A phenylalanine on a helix stands out at this site, offering a broad nonpolar ring near an aspartate and a stretch of loop whose backbone is free to hydrogen-bond. It belongs to the putative Se/S carrier protein-like domain-containing protein of Helicobacter sp. MIT 99-5507, and the binder is a 123-residue nanobody. Every structure and binding effect described here is computed, not measured.

The target sequence, possibly one domain of the protein: MQKKKNKAMKGYLIFDVDFYAFQVEKLLKQSKISHKITTIPREISSDCGIAIYIDDFSLVDLLLTNYNIPYKFKEIKN

The starting nanobody: QVQLQESGGGLVQAGGSLRLSCAASGRTSDLYTMGWFRQAPGKEREFVTAISWSSGATNYADSVKGRFTISRDNAKNTAYLQMNSLKPEDTAVYYCAGAELLGVTRLEYFAYWGQGTQVTVSS

Numbering is sequential along each chain, not by an antibody scheme. At the start, the binder's CDR2 loop lies against the target's helix, from that phenylalanine, Phe57, past Asp61 to Thr65. CDR3 follows the target from Asn68 to Lys72. Each step applies several changes to the working design, the best so far, so credit or blame rarely falls on one alone. Changed residues are always the binder's, and the residues they touch are the target's.

Step 1 is Ser54Arg + Ala57Ile + Thr105Ile. In CDR2, Ser54 rests on Phe57 and Ala57 on Asp61 and Leu62; in CDR3, Thr105 hydrogen-bonds to Asn68. This form of the binder is predicted to grip the target far less tightly. No reliable pose emerges, so there are no contacts to explain why.

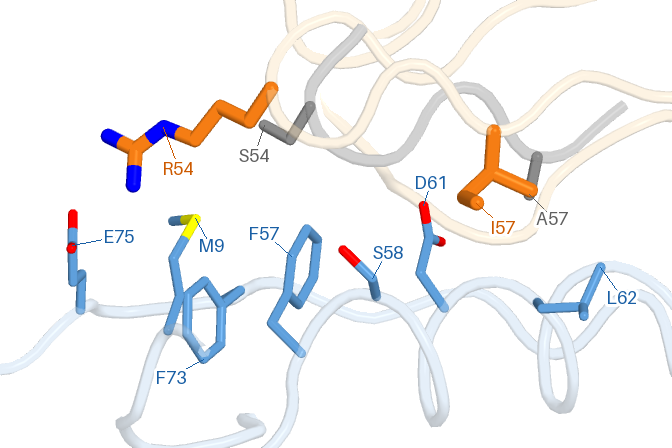
Ala57Ile and Ser54Arg near the target's Phe57, Asp61, Leu62 and Glu75, with old side chains gray, new ones orange and target residues blue. In every panel, a dashed line is a polar contact in that particular model; the discussion ignores those that don't recur across predictions.

Step 2 is Ser54Arg + Ala57Ile + Leu101Tyr, repeating the CDR2 changes and replacing a CDR3 leucine that leans on Lys72. The prediction is an improvement, and this becomes the working design. Arg54 forms a salt bridge with Glu75, while Ile57 stays on Asp61 and Leu62. Tyr101 hydrogen-bonds to Asp16 and spreads over Pro70, Tyr71 and Lys72. Nearby, the binder's Tyr32 and Arg106 gain contacts, and Gly103 switches its backbone partner from Ile69 to Asn68. Charge pairing and wider coverage probably help, and the CDR2 changes alone cannot explain step 1.

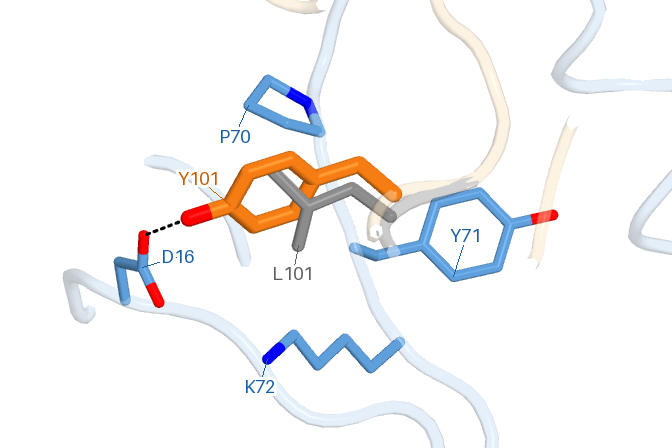
Leu101Tyr with the target's Asp16, Pro70, Tyr71 and Lys72.

Step 3 is Ser52Ala + Tyr101Phe + Leu102Ile. Ser52 in CDR2 hydrogen-bonds to Asp61, and Tyr101 to Asp16. Leu102 touches Phe57 and Tyr71 and pairs its backbone with the latter. With these changes, the modelled complex is much weaker and has no dependable pose. Removing hydroxyls that serve the aspartates may contribute, as may branching next to the backbone at 102.

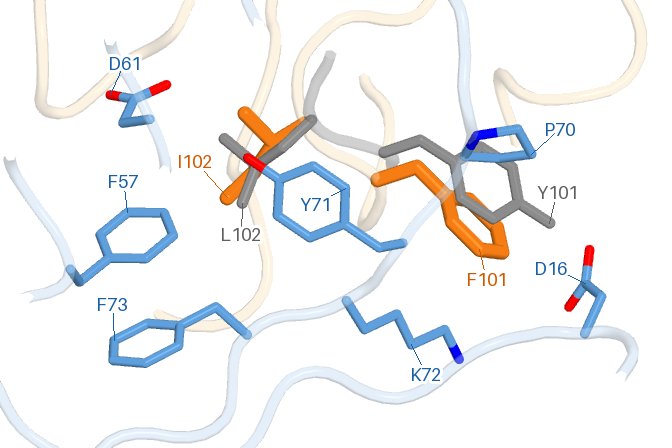
Leu102Ile and Tyr101Phe with the target's Asp16, Phe57 and Tyr71.

Step 4 is Arg54Leu + Ile57Leu + Arg106Gln. Arg54 pairs with Glu75, Ile57 sits on Asp61 and Leu62, and Arg106 in CDR3 holds Asn68 by packing and a backbone hydrogen bond. The variant's predicted affinity is far lower, and its placement is uncertain. Leucine cannot make the salt bridge, and losing both arginines may hurt against this partly acidic surface.

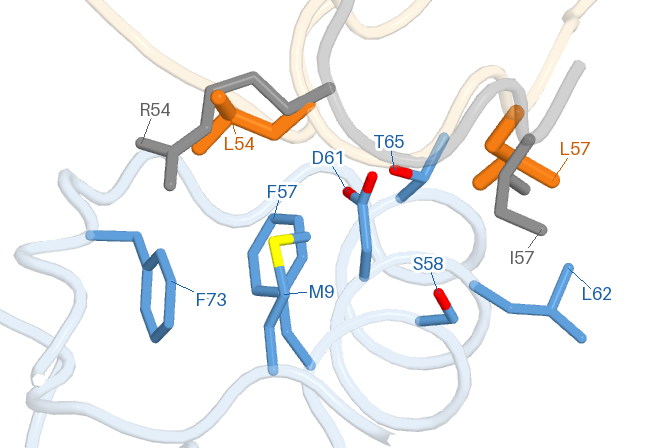
Ile57Leu and Arg54Leu near the target's Met9, Phe57, Asp61 and Leu62.

Step 5 is Asn59Thr + Gly103Pro + Val104Asn. Asn59 in CDR2 hydrogen-bonds to Asn66 and the backbone of Thr65. In CDR3, Gly103 pairs with the backbone of Asn68, and Val104 covers Pro70. This form is expected to hold the target much less tightly, with no settled pose. Proline lacks a backbone NH and restricts the loop, which could spoil the pairing, while asparagine is a poor chemical match for Pro70's ring.

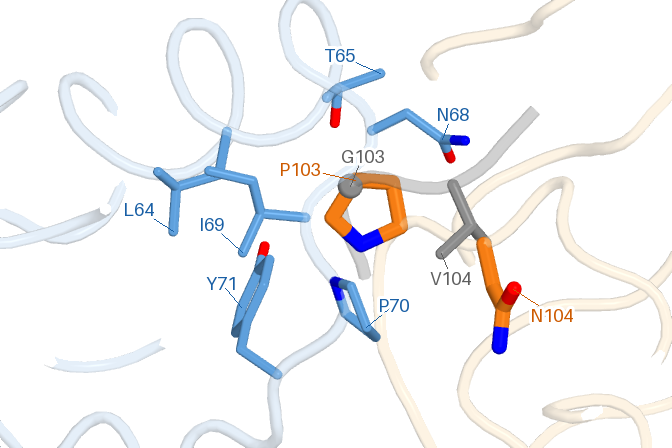
Gly103Pro and Val104Asn with the target's Asn68, Ile69 and Pro70.

Step 6 is Arg54Ile + Leu102Met + Gly103Leu, altering the partner of Glu75, the leucine on Phe57 and Tyr71, and the glycine against Asn68. The computed result is a large regression, without a trustworthy pose. The salt bridge is again impossible, and leucine at 103 may crowd the spot where the backbones meet.

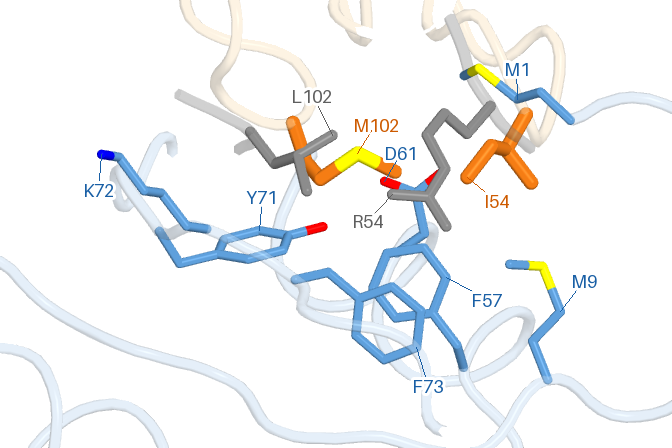
Leu102Met and Arg54Ile near the target's Met9, Phe57 and Tyr71.

Step 7 is Tyr32Phe + Thr105Asp + Arg106Gln. Tyr32 in CDR1 lies on Lys72 and Phe73 and hydrogen-bonds to the latter's backbone; Thr105 and Arg106 both engage Asn68. Once these changes are introduced, the predicted complex is weaker. The binder shifts: Phe32 has no steady contact, Asp105 only grazes Asn68, and Gln106 just brushes Tyr20. The binder's Leu31 and Ile57 gain packing, but CDR2 loses the Glu75 salt bridge and hydrogen bonds from Ser52 and Asn59. Loosening the hold on Asn68 may thus unsettle distant contacts.

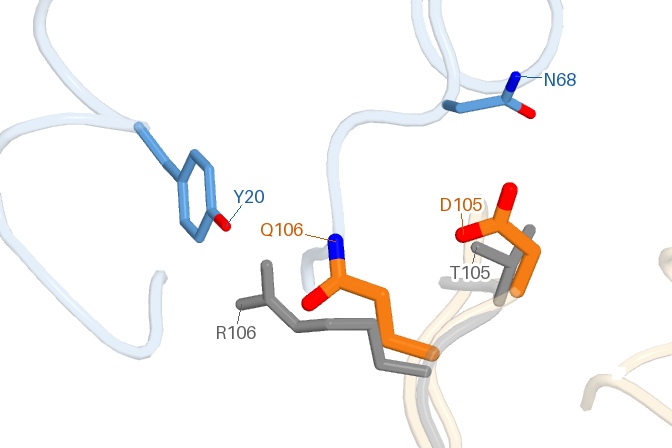
Thr105Asp and Arg106Gln with the target's Tyr20 and Asn68, the old binder laid onto the new pose.

Step 8 is Tyr32Trp + Ser52Phe + Tyr101Arg. The tyrosines both touch Lys72, and Ser52 bonds to Asp61. Computed affinity is far below that of the working design, and no convincing pose appears. Phenylalanine at 52 plausibly puts bulk where Asp61 favors a small donor, and arginine at 101 could repel Lys72.

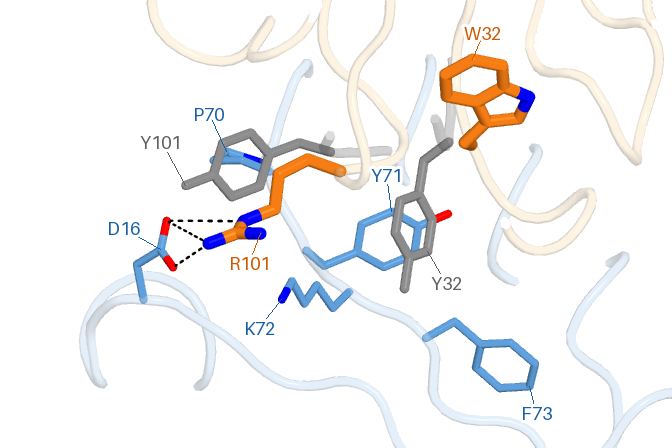
Tyr101Arg and Tyr32Trp near the target's Asp16, Lys72 and Phe73.

Step 9 is Tyr32Phe + Ser55Asp + Gly103Pro. Tyr32 meets Lys72 and Phe73, and Gly103 meets Asn68. Ser55 in CDR2 nestles against Phe57 and Ser58 while hydrogen-bonding to Asp61. The predicted grip is far looser, and the pose is unresolved. Aspartate at 55 would face a like charge on Asp61, adding to the likely cost of proline at 103.

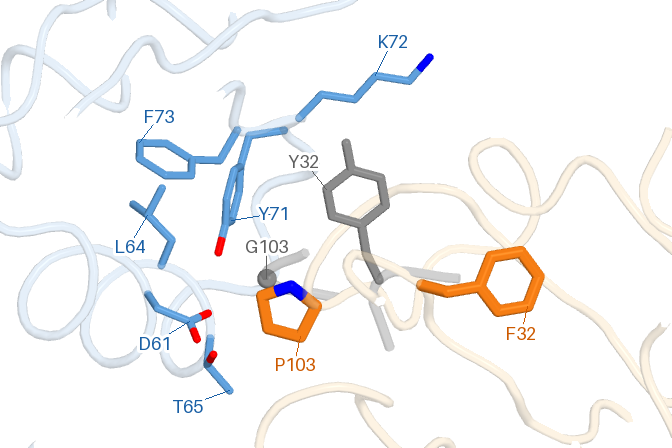
Gly103Pro and Tyr32Phe near the target's Leu64, Tyr71, Lys72 and Phe73.

Step 10 is Val104Ala + Thr105His + Arg106Lys, covering the CDR3 stretch that lies on Pro70 and Asn68. The model shows a steep decline from the working design and yields no firm pose. Alanine would cover less of Pro70, but the cause cannot be traced.

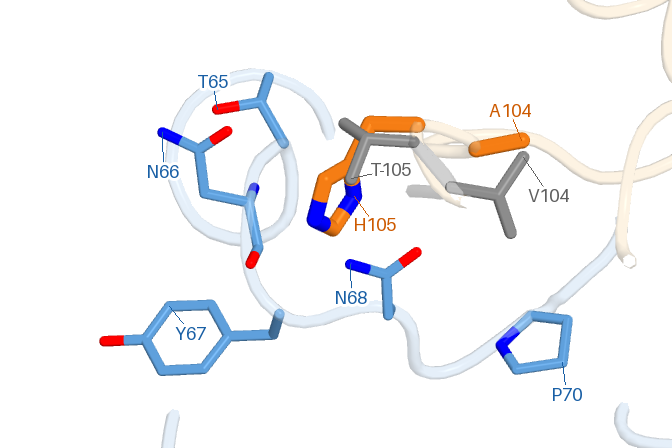
Thr105His and Val104Ala near the target's Asn68 and Pro70, the variant laid onto the earlier design's pose.

Step 11 is Leu102Tyr + Thr105Ile + Tyr109Asn, all in CDR3. Leu102 touches Phe57 and Tyr71, Thr105 bonds to Asn68, and Tyr109 rests on Asn68 and Pro70. With these in place, the modelled complex is far tighter, and it becomes the working design. Tyr102 keeps the backbone pairing with Tyr71 and extends its packing to Lys72 and Phe73. Ile105 trades a side-chain hydrogen bond for packing on Asn68, keeping its backbone bond, while Asn109 makes little contact. Gly103 regains Ile69, and Ile57 leaves Asp61.

A larger ring among the target's aromatics is the likeliest source of the gain. All the changes from step 1 are now present, so their effect evidently depends on the surrounding sequence.

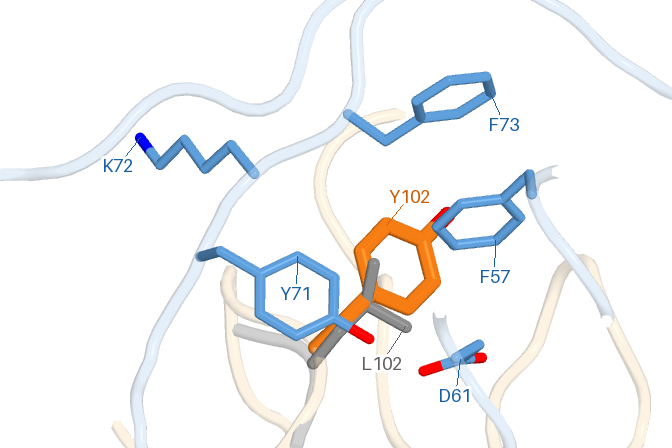
Leu102Tyr with the target's Phe57, Tyr71, Lys72 and Phe73.

Step 12 is Tyr32Ala + Ala99Ser + Tyr101Asn. Tyr32 now touches only Lys72, Ala99 in CDR3 has no steady contact, and Tyr101 spans Asp16 and Pro70 through Lys72. The variant's predicted affinity is higher, and it is carried forward. Ala32 and Ser99 make no lasting contact. Asn101 gives up Asp16 but stays on Pro70 and Tyr71 and hydrogen-bonds to Lys72, while Asn59 packs on Thr65. A neutral acceptor may suit the lysine, though the contacts only partly explain the gain. Neither tyrosine appears essential in this setting.

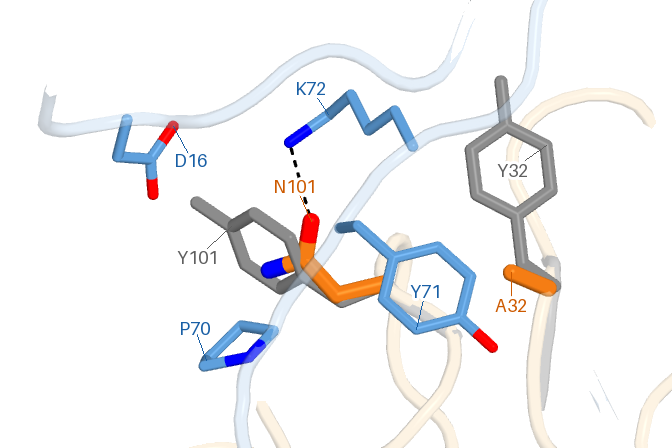
Tyr101Asn and Tyr32Ala with the target's Asp16, Pro70, Tyr71 and Lys72.

Step 13 is Ser52Gly + Ser55Thr + Gly103Ser. Both serines hydrogen-bond to Asp61, and Gly103 pairs with the backbone of Asn68 and Ile69. This form is predicted to grip less tightly. Gly52 scarcely reaches Asp61, and Thr55 keeps its hydrogen bond but leaves Ser58. Ser103 preserves the pairing and adds contacts with Leu64 and Tyr71, and Ile57 gains packing, yet Asn59 loses Thr65 and Tyr102 loses Lys72. The new contacts apparently fail to repay those losses and the missing hydroxyl at 52.

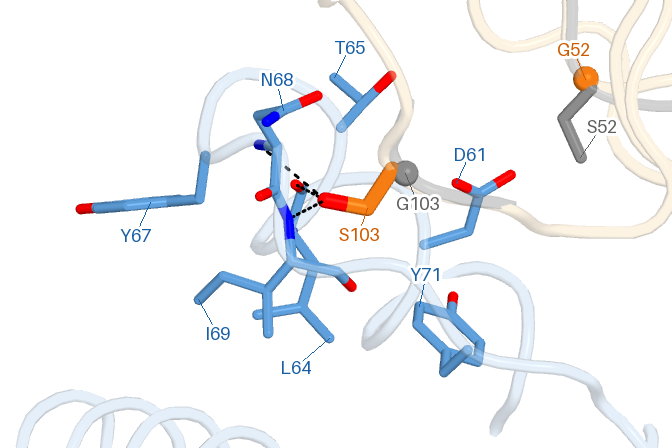
Gly103Ser and Ser52Gly with the target's Asp61, Leu64, Asn68 and Ile69.

Step 14 is Ser55Phe + Asn101Asp + Asn109Asp. Ser55 hydrogen-bonds to Asp61, Asn101 to Lys72, and Asn109, by now, to Asn68. The prediction is a major setback, with no credible pose. Phenylalanine at 55 cannot donate to Asp61 and may not fit against the helix, which could outweigh any attraction between Asp101 and Lys72.

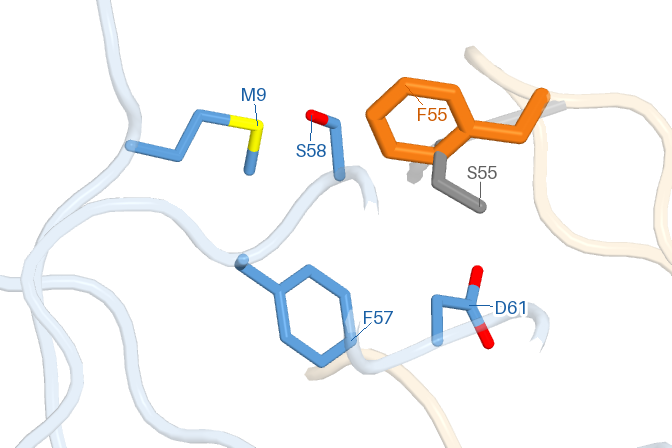
Ser55Phe with the target's Met9, Phe57, Ser58 and Asp61.

Step 15 is Arg54Ser + Tyr102Arg + Asn109Arg. Arg54 lies on Met9 and Phe57 while pairing with Glu75, Tyr102 sits among the aromatics, and Asn109 bonds to Asn68. These changes leave the computed complex much weaker and its arrangement unclear. Serine forfeits the salt bridge, and arginine at 102 probably fits badly in a largely nonpolar patch beside Lys72.

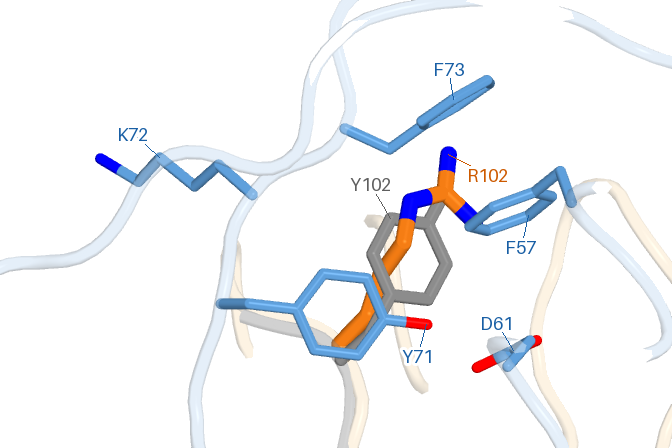
Tyr102Arg with the target's Phe57, Tyr71, Lys72 and Phe73.

Step 16 is Tyr102Val + Gly103Asn + Arg106Leu. Tyr102 packs from Phe57 to Phe73, Gly103 pairs with Asn68 and Ile69, and Arg106 holds Asn68. Expected affinity is far lower, and no pose is well supported. Valine is probably too short to replace the ring, and asparagine may crowd the backbone pairing.

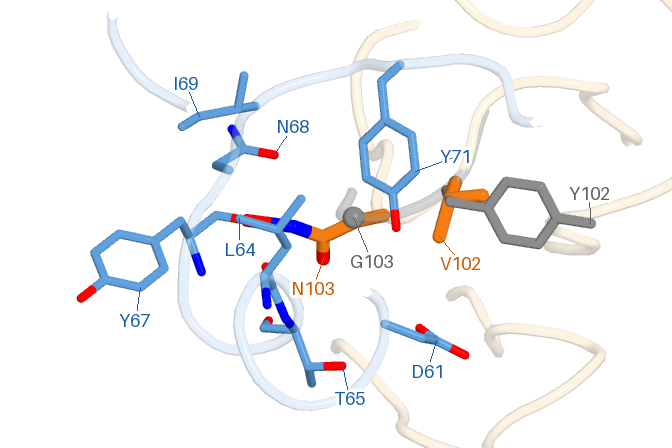
Tyr102Val and Gly103Asn near the target's Asn68, Ile69 and Tyr71.

The best design overall comes from step 12 and carries Tyr32Ala + Ser54Arg + Ala57Ile + Ala99Ser + Leu101Asn + Leu102Tyr + Thr105Ile + Tyr109Asn. It is predicted to bind far better than the start, with a confidently modelled interface.

Its sequence: QVQLQESGGGLVQAGGSLRLSCAASGRTSDLATMGWFRQAPGKEREFVTAISWRSGITNYADSVKGRFTISRDNAKNTAYLQMNSLKPEDTAVYYCAGSENYGVIRLENFAYWGQGTQVTVSS

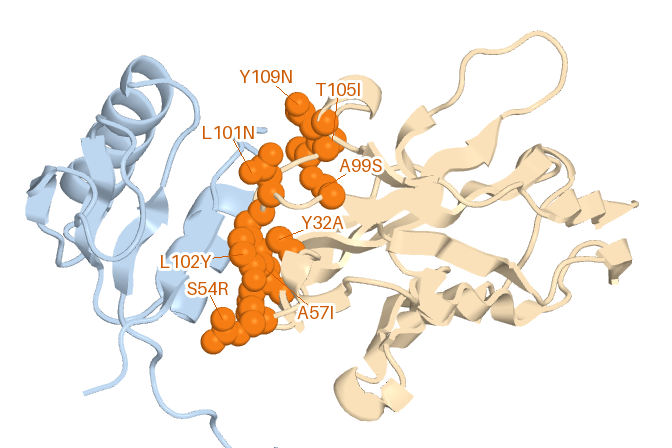
The whole final complex, target pale blue and binder pale orange, with side chains that differ from the start as orange spheres.

Along the target's helix, the predictions favor serines at binder positions 52 and 55 donating to Asp61, isoleucine at 57 on Leu62, and asparagine at 59 for Thr65 and Asn66. Arginine at 54 suits both the nonpolar Met9 and Phe57 and the charged Glu75.

In CDR3, they favor tyrosine at 102 against Phe57, Tyr71 and Phe73, and glycine at 103 to let the backbones pair. Around that core sit a neutral hydrogen-bonding residue at 101 for Lys72, valine at 104 on Pro70, and Ile105, Arg106 and Asn109 around Asn68.

They disfavor bulk or negative charge beside Asp61, loss of either arginine, short or charged side chains at 102, and replacing Gly103, especially with proline. Because every change was made alongside others, these preferences are inferences, and a change that fares poorly in one combination can belong in another.